A glutamate on a loop of the target, a DsrE family protein, sits among the CDR2 side chains of the starting nanobody. CDR1 and CDR3 meet another loop, and CDR3 also runs alongside a target strand. All structures and binding outcomes here come from computed models of the complex, not from measurements.

Target sequence: MKVAYVISSDNSRKILRDMIIPQLEQGIHGAEVVGMFFVFDNTFMLLEGTEIGERLSALHEKTGMVLLACDQCAIEREIQDRLVSGAAIGCFPILYPTLGSAGAEQIITL

Starting binder: EVQLVESGGGVVQPGGSLRLSCAASGFTLRSNSMYWYRQAAGIERELIAIISWSDRLDYVDSVKGRFTISRDNSENTMYLQMNSLRAEDTGLYYCAKLKQMYIFGKEFIWGQGTLVTVSS

Backbone model:
């Protein structure tokens, strides 16, 4: 099953760092994650040099997983030019065709 | 107004060295990711070196060990030290400020370019 995550809550950071990322690194997550979309303060997780961001960048290089930050959120936070390799900014209208092309079957909001 | 002005290009023999400068105005160079690109005649611009806002350095394989990107934040100027120059290094060299990292491509603010000619 191909899934995408929308990373929107305060708890998302711990879920990603402690659960999803380690499971993806070990190949035991049980779903193919085709994309992640980050909104609000969660966009800071994609900053170059952060533990989570660098691990996600490595996963992107390995699997082609889409890493997308909300453009409005990233621009407001002045990080739109400071993201890890493989991450990009975009909006909801771009998100839907991007995930569709990646074959996402479920979109799960965290 | 954001502006980038390159200088230091010229004619040099194979094996020689040049130092390019990129003077920045309208923004603080230290807080921005900066790029060097080059363009040979009839070819699209090619990335050659990056210095990120956090001082992470990256180089294309063809220049690794020969080129060094650096910056002097007190002069708001970026540099490209080019050693062991080869004929294939000939081209117009651009500095660029990363503006945005869209999924369909990066957007840059470009300088005007400085010409480097490596010939005997």
């Amino acid at each position: 099953m191909k899934v995408a995550y929308v990373i929107s809550s305060d708890n998302s950071r711990k879920i990603l760092r402690d659960m999803i990322i380690p499971q993806l690194e070990q190949g035991i997550h049980g779903a193919e994650v085709v994309g992640m979309f980050f909104v609000f303060d969660n966009t800071f997780m994609l900053l170059e040099g952060t533990e989570i961001g660098e691990r996600l960048s490595a996963l992107h290089e390995k699997t082609g997983m889409v890493l997308l930050a909300c453009d409005q959120c990233a621009i407001e936070r002045e990080i739109q030019d400071r993201l890890v390799s493989g991450a990009a900014i975009g909006c909801f209208p771009i998100l839907y065709p991007t995930l569709g092309s990646a074959g996402a079957e479920q979109i799960i909001t965290l | 107004e954001v502006q980038l002005v390159e200088s230091g290009g010229g004619v040099v023999q194979p094996g020689g060295s040049l130092r390019l400068s990129c003077a920045a105005s309208g923004f603080t160079l230290r807080s921005n990711s900066m790029y060097w690109y080059r363009q040979a005649a009839g070819i699209e611009r090619e990335l050659i070196a990056i210095i990120s806002w956090s001082d992470r350095l990256d180089y294309v394989d063809s220049v690794k060990g020969r080129f060094t990107i650096s910056r002097d934040n007190s002069e708001n100027t970026m540099y490209l030290q080019m050693n062991s120059l080869r004929a294939e290094d000939t081209g117009l060299y651009y500095c660029a400020k990363l503006k945005q990292m869209y999924i369909f491509g990066k957007e840059f603010i470009w300088g005007q370019g400085t010409l480097v000619t490596v010939s005997s």

Numbering is sequential along each chain, not by an antibody scheme. Each round changes binder residues in the parent sequence, the best design so far, and is compared with that parent.

## Round 1

Problem: In CDR2, Trp53 packs against target Glu48 and Arg82, hydrogen-bonding to the glutamate and to the arginine's backbone. Does Trp53 to Met improve affinity?

Solution: No, predicted affinity drops sharply, and no reliable pose emerges. Methionine probably cannot replace the broad indole ring or its hydrogen-bond donor.

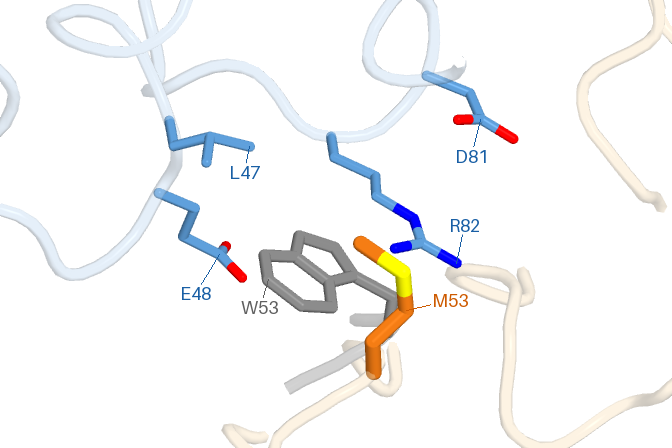
Trp53 (gray) to Met (orange), overlaid on the parent's pose, with target Leu47, Glu48, Asp81 and Arg82 in blue. Only one of the repeated predictions is pictured each time, with dashes for its possible hydrogen bonds; the text goes by what most predictions agree on, which may be fewer bonds.

## Round 2

Problem: In CDR3, Ile103 rests on target Leu68 and Ala88 and pairs backbones with target Ile89. What is Ile103 to Met, together with Trp53 to Asp, likely to do to binding?

Solution: It is expected to diminish it greatly. The new contacts are uncertain, but aspartate may be repelled by target Glu48, and flexible methionine may fit the strands less snugly.

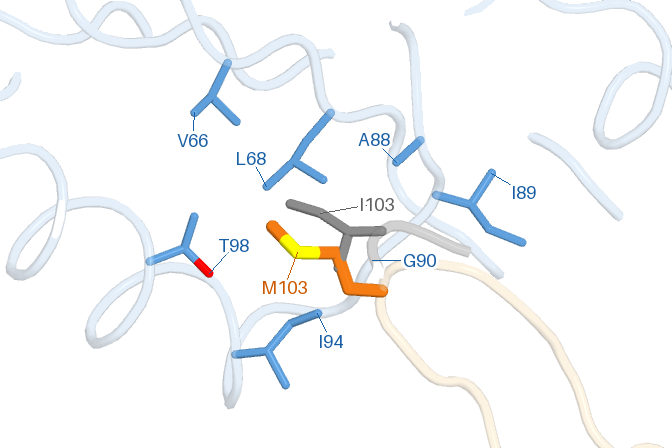
Ile103 to Met, near target Leu68, Ala88 and Ile89.

## Round 3

Problem: Ser33 in CDR1 grazes target Asp81, while Arg56 in CDR2 lies against target Glu48 and salt-bridges target Glu54. If Ser33 to His and Arg56 to Ser were the only differences, would binding stay the same?

Solution: No, modelled binding would decrease steeply, with no dependable pose. The lost charge pair, crowding by histidine, or both could be responsible.

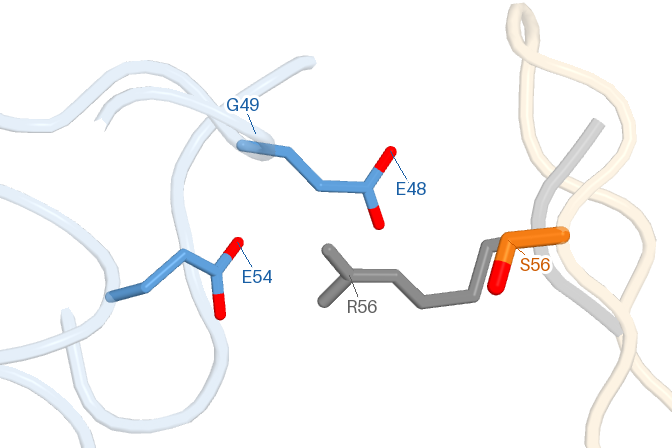
Arg56 to Ser, overlaid near target Glu48, Gly49 and Glu54.

## Round 4

Problem: In CDR3, Lys99 brushes target Gln80 and Asp81. Met101 packs against those residues and target Leu83, and forms backbone hydrogen bonds with target Gln80 and Ile89. Characterise the outcome of Lys99 to Tyr with Met101 to Asp.

Solution: Predicted binding is severely impaired, and the binder's placement is uncertain. Aspartate plausibly puts charge where nonpolar packing is needed, though tyrosine may contribute.

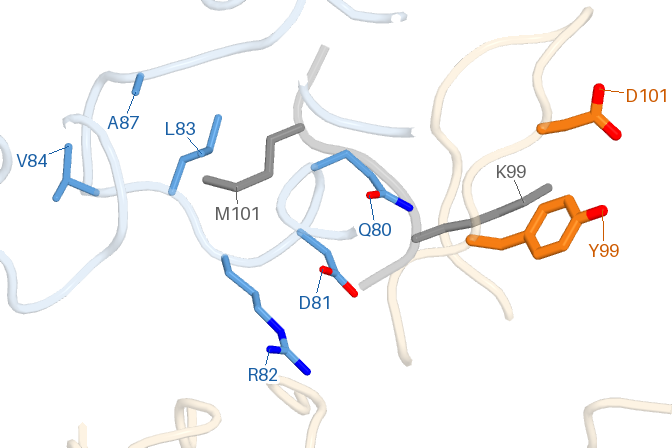
Met101 to Asp and Lys99 to Tyr, overlaid near target Gln80, Asp81 and Leu83.

## Round 5

Problem: Asn32 in CDR1 makes only slight contact with target Asp81. Can you tell whether Asn32 to Tyr improves affinity?

Solution: Computed affinity falls a long way, leaving no trustworthy pose. So faint a contact does not explain the loss, though the large ring might disturb CDR1's shape.

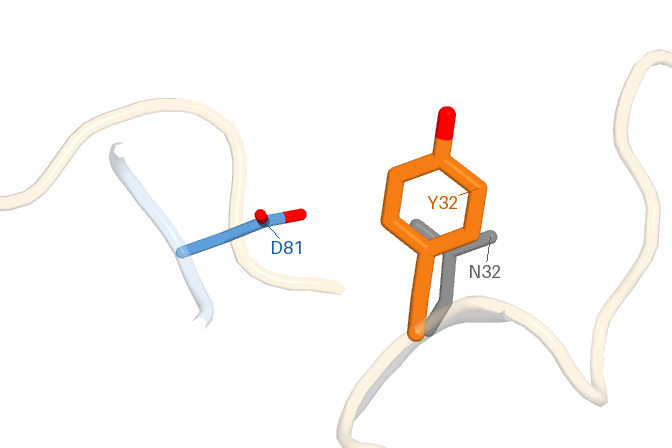
Asn32 to Tyr, overlaid beside target Asp81.

## Round 6

Problem: Leu98 in CDR3 leans on target Asp81, which Lys99 only skims. What are Leu98 to Asp and Lys99 to Ser likely to do?

Solution: They are predicted to diminish binding markedly. The complex is poorly defined, but replacing a nonpolar contact with an acid beside target Asp81 suggests repulsion. Serine's share is unknown.

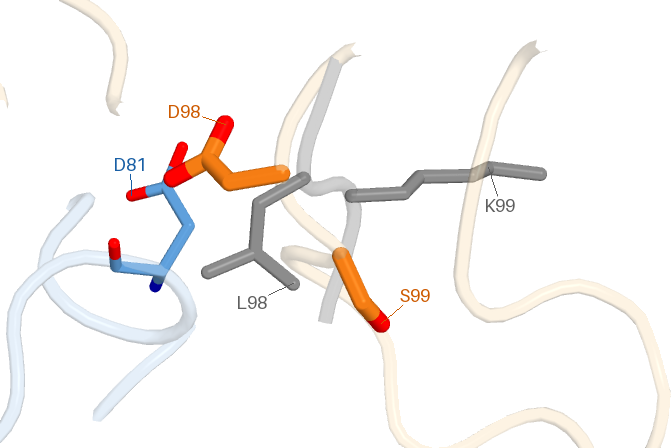
Leu98 to Asp and Lys99 to Ser, overlaid beside target Asp81.

## Round 7

Problem: Lys99 lies at the fringe of target Gln80 and Asp81. If Lys99 to Leu were the only difference, would binding remain the same?

Solution: No, predicted binding would increase, and this variant becomes the parent sequence. Leucine touches the same residues just as lightly, so contacts do not explain the gain. It may help CDR3 hold its shape.

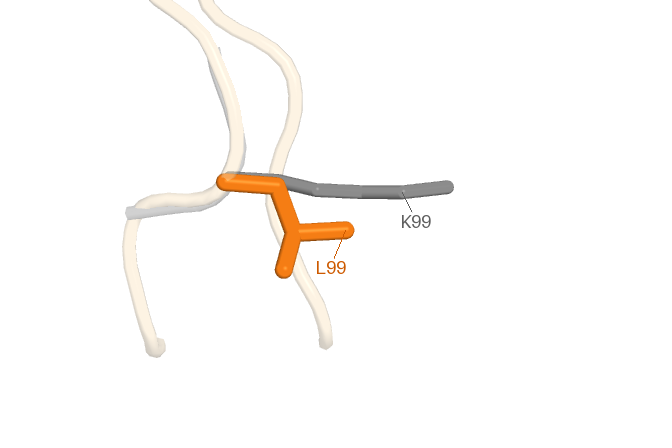
Lys99 to Leu, with no target residue close enough to draw.

## Round 8

Problem: The binder's small Ser33 only just reaches target Asp81. Characterise the binding outcome of Ser33 to Leu.

Solution: Modelled binding is heavily impaired, without a convincing pose. As with histidine in round 3, there may be too little room for a larger side chain.

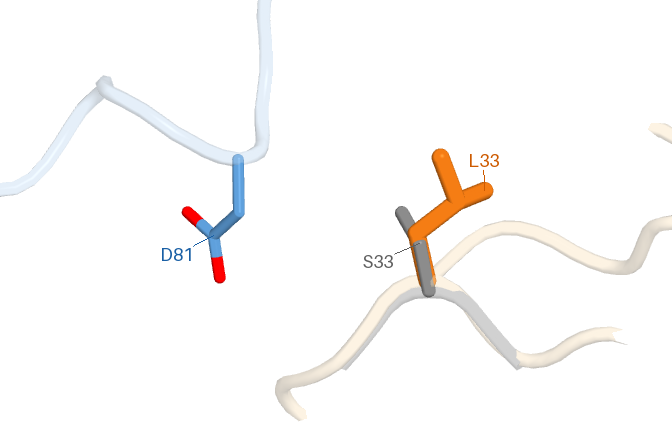
Ser33 to Leu, overlaid beside target Asp81.

## Round 9

Problem: In CDR2, Ser54 hydrogen-bonds to target Glu48, and Arg56 pairs with target Glu54. Does Ser54 to Lys with Arg56 to Thr improve affinity?

Solution: No, predicted affinity drops greatly, and the new contacts cannot be assigned. Threonine cannot form the salt bridge, and a positive charge at position 54 apparently does not compensate.

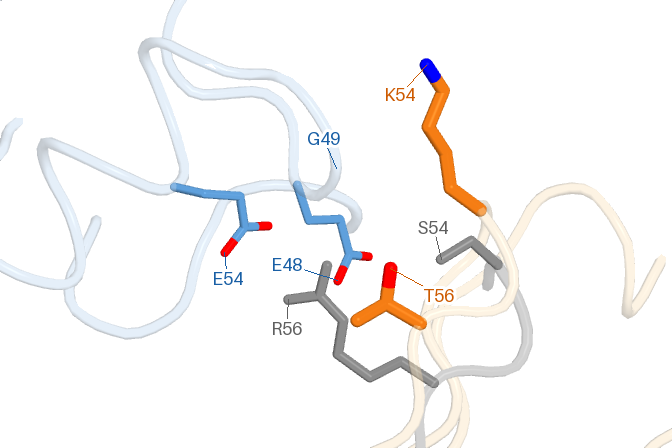
Arg56 to Thr and Ser54 to Lys, near target Glu48, Gly49 and Glu54.

## Round 10

Problem: Met101 nestles among target Gln80, Asp81 and Leu83. What is Met101 to Tyr likely to do to binding?

Solution: A large loss is expected, and the model settles on no clear arrangement. A rigid ring probably fits badly where methionine can bend, perhaps straining the adjoining backbone hydrogen bonds.

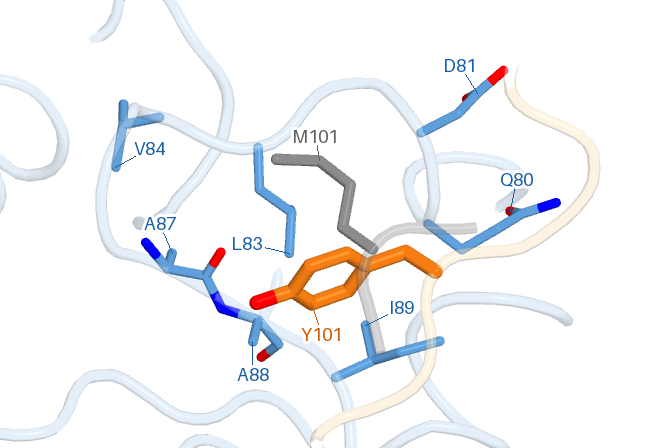
Met101 to Tyr, overlaid near target Gln80, Asp81, Leu83 and Ile89.

## Round 11

Problem: In this parent, Trp53 packs against target Leu47, Glu48 and Arg82 and hydrogen-bonds to the glutamate. With Trp53 to Glu as the sole difference, would binding hold steady?

Solution: No, computed binding would decrease sharply, leaving the pose in doubt. The change likely sacrifices ring packing while setting like charges side by side.

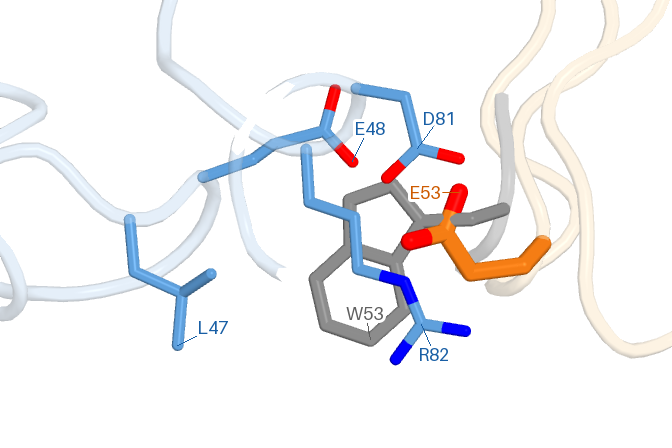
Trp53 to Glu, overlaid near target Leu47, Glu48 and Arg82.

## Round 12

Problem: Ser54 hydrogen-bonds to target Glu48, while Phe104 in CDR3 has no consistent target contact. Characterise the outcome of Ser54 to Ile with Phe104 to Trp.

Solution: Predicted binding improves, and both changes carry forward. Ile54 trades the hydrogen bond for packing against target Glu48, Trp104 reaches Ile94 on a target helix, and the binder's Arg56 gains a salt bridge to target Glu48. Added nonpolar contact and charge pairing may both help, but neither change can be credited alone.

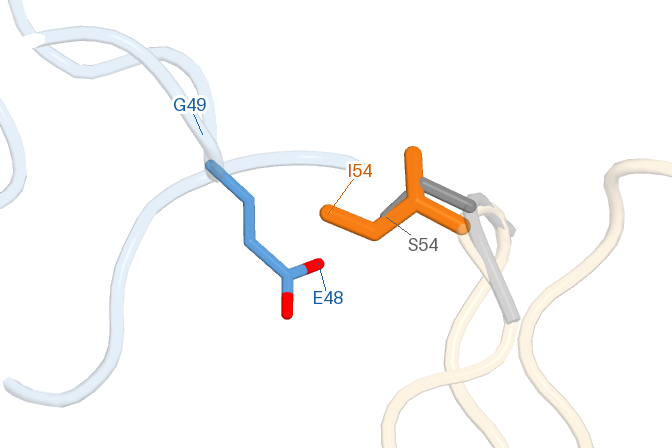
Ser54 to Ile, beside target Glu48 and Gly49.

## Round 13

Problem: Leu29 in CDR1 makes no lasting target contact, and Gln100 in CDR3 rests against target Gln80. Does Leu29 to Ile with Gln100 to Arg improve affinity?

Solution: Yes, predicted affinity improves, and both join the parent sequence. Ile29 still lacks a regular partner and Arg100 still meets target Gln80, so contacts leave the gain unexplained. Arginine may suit this acidic site, or isoleucine may steady CDR1.

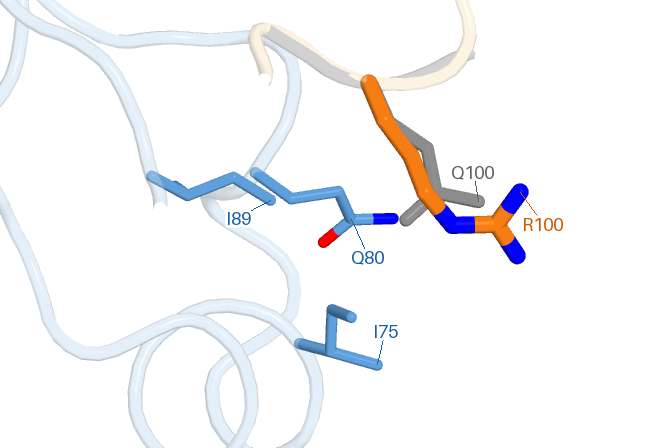
Gln100 to Arg, near target Ile75, Gln80 and Ile89.

## Round 14

Problem: Trp53 now covers target Leu47 and Arg82, hydrogen-bonding to the latter's backbone and to target Glu48. Leu99 grazes target Gln80 and Asp81. What are Trp53 to Asp and Leu99 to His likely to do?

Solution: They are expected to weaken binding severely, and no credible pose results. Losing the indole is a plausible cause, as in rounds 1 and 11, though giving up Leu99 may add to it.

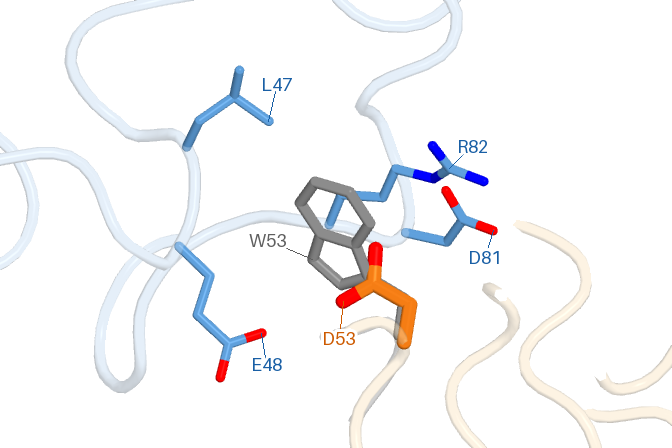
Trp53 to Asp, overlaid near target Leu47, Glu48 and Arg82.

## Round 15

Problem: Ser33 lightly touches target Asp81, and Ile54 sits against target Glu48. If only Ser33 to Asn and Ile54 to His were made, would binding remain the same?

Solution: No, modelled binding would fall far below the parent's, with the contacts unresolved. Asparagine may crowd position 33, and histidine may not reproduce isoleucine's packing.

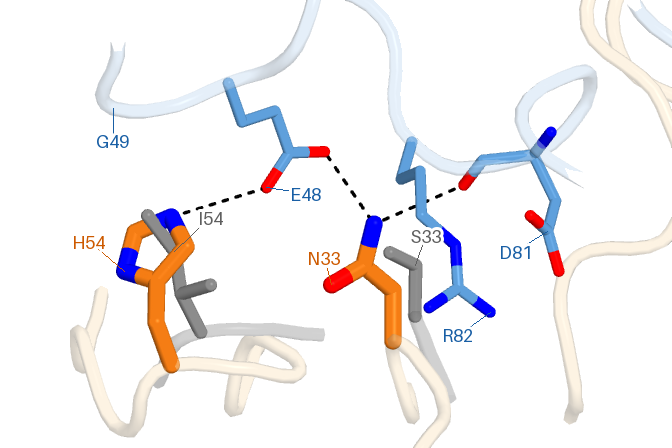
Ile54 to His and Ser33 to Asn, near target Glu48, Gly49, Asp81 and Arg82.

## Round 16

Problem: Leu98 and Met101 press on target Asp81, and the methionine also meets target Leu83. Characterise the outcome of Leu98 to Tyr with Met101 to Tyr.

Solution: Computed binding is badly impaired, with no secure placement. The rings may be too bulky, but Tyr101 suffices for a large predicted loss in round 10, so Tyr98's effect is unclear.

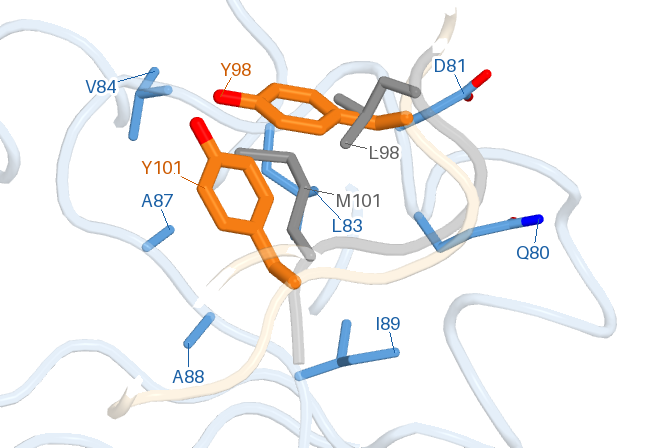
Met101 to Tyr and Leu98 to Tyr, near target Gln80, Asp81 and Leu83.

## Round 17

Problem: Ile54 lays its branched side chain against target Glu48. Does Ile54 to Asn improve affinity?

Solution: No, predicted affinity drops steeply. Asn54 scarcely reaches target Glu48 and Gly49, and the binder's Trp53 loses its hydrogen bond to the backbone of target Arg82. Asparagine seems to offer neither isoleucine's packing nor serine's hydrogen bond, which may loosen CDR2.

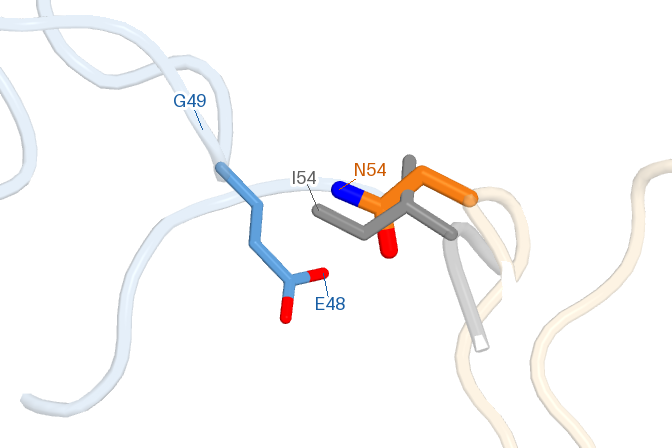
Ile54 to Asn, beside target Glu48 and Gly49.

## What the target wants

The best design comes from round 13, with predicted binding far better than the start's. It carries Leu29 to Ile, Ser54 to Ile, Lys99 to Leu, Gln100 to Arg and Phe104 to Trp.

Final binder: EVQLVESGGGVVQPGGSLRLSCAASGFTIRSNSMYWYRQAAGIERELIAIISWIDRLDYVDSVKGRFTISRDNSENTMYLQMNSLRAEDTGLYYCAKLLRMYIWGKEFIWGQGTLVTVSS

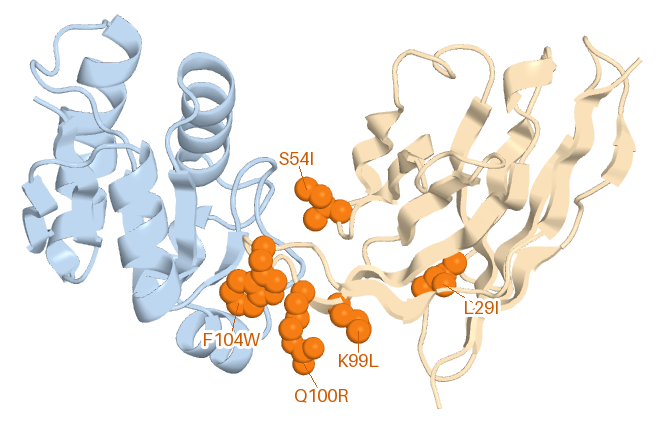
The final complex, with the target pale blue, the binder pale orange and side chains that differ from the start as orange spheres.

In CDR2, the predictions favor tryptophan at 53 to span target Leu47, Glu48 and Arg82, isoleucine at 54 for packing, and arginine at 56 to pair with target Glu48 and Glu54.

In CDR3, they favor flexible Met101 and branched Ile103, whose backbones hydrogen-bond to target Ile89, along with leucines at 98 and 99. Arg100 and Trp104 also appear suitable, although positions 56, 98, 100, 103 and 104 are tested only alongside other changes.

The predictions argue against replacing Trp53, enlarging binder positions 32 or 33, and placing asparagine at 54 or tyrosine at 101. They also disfavor acidic side chains facing target Glu48 or Asp81.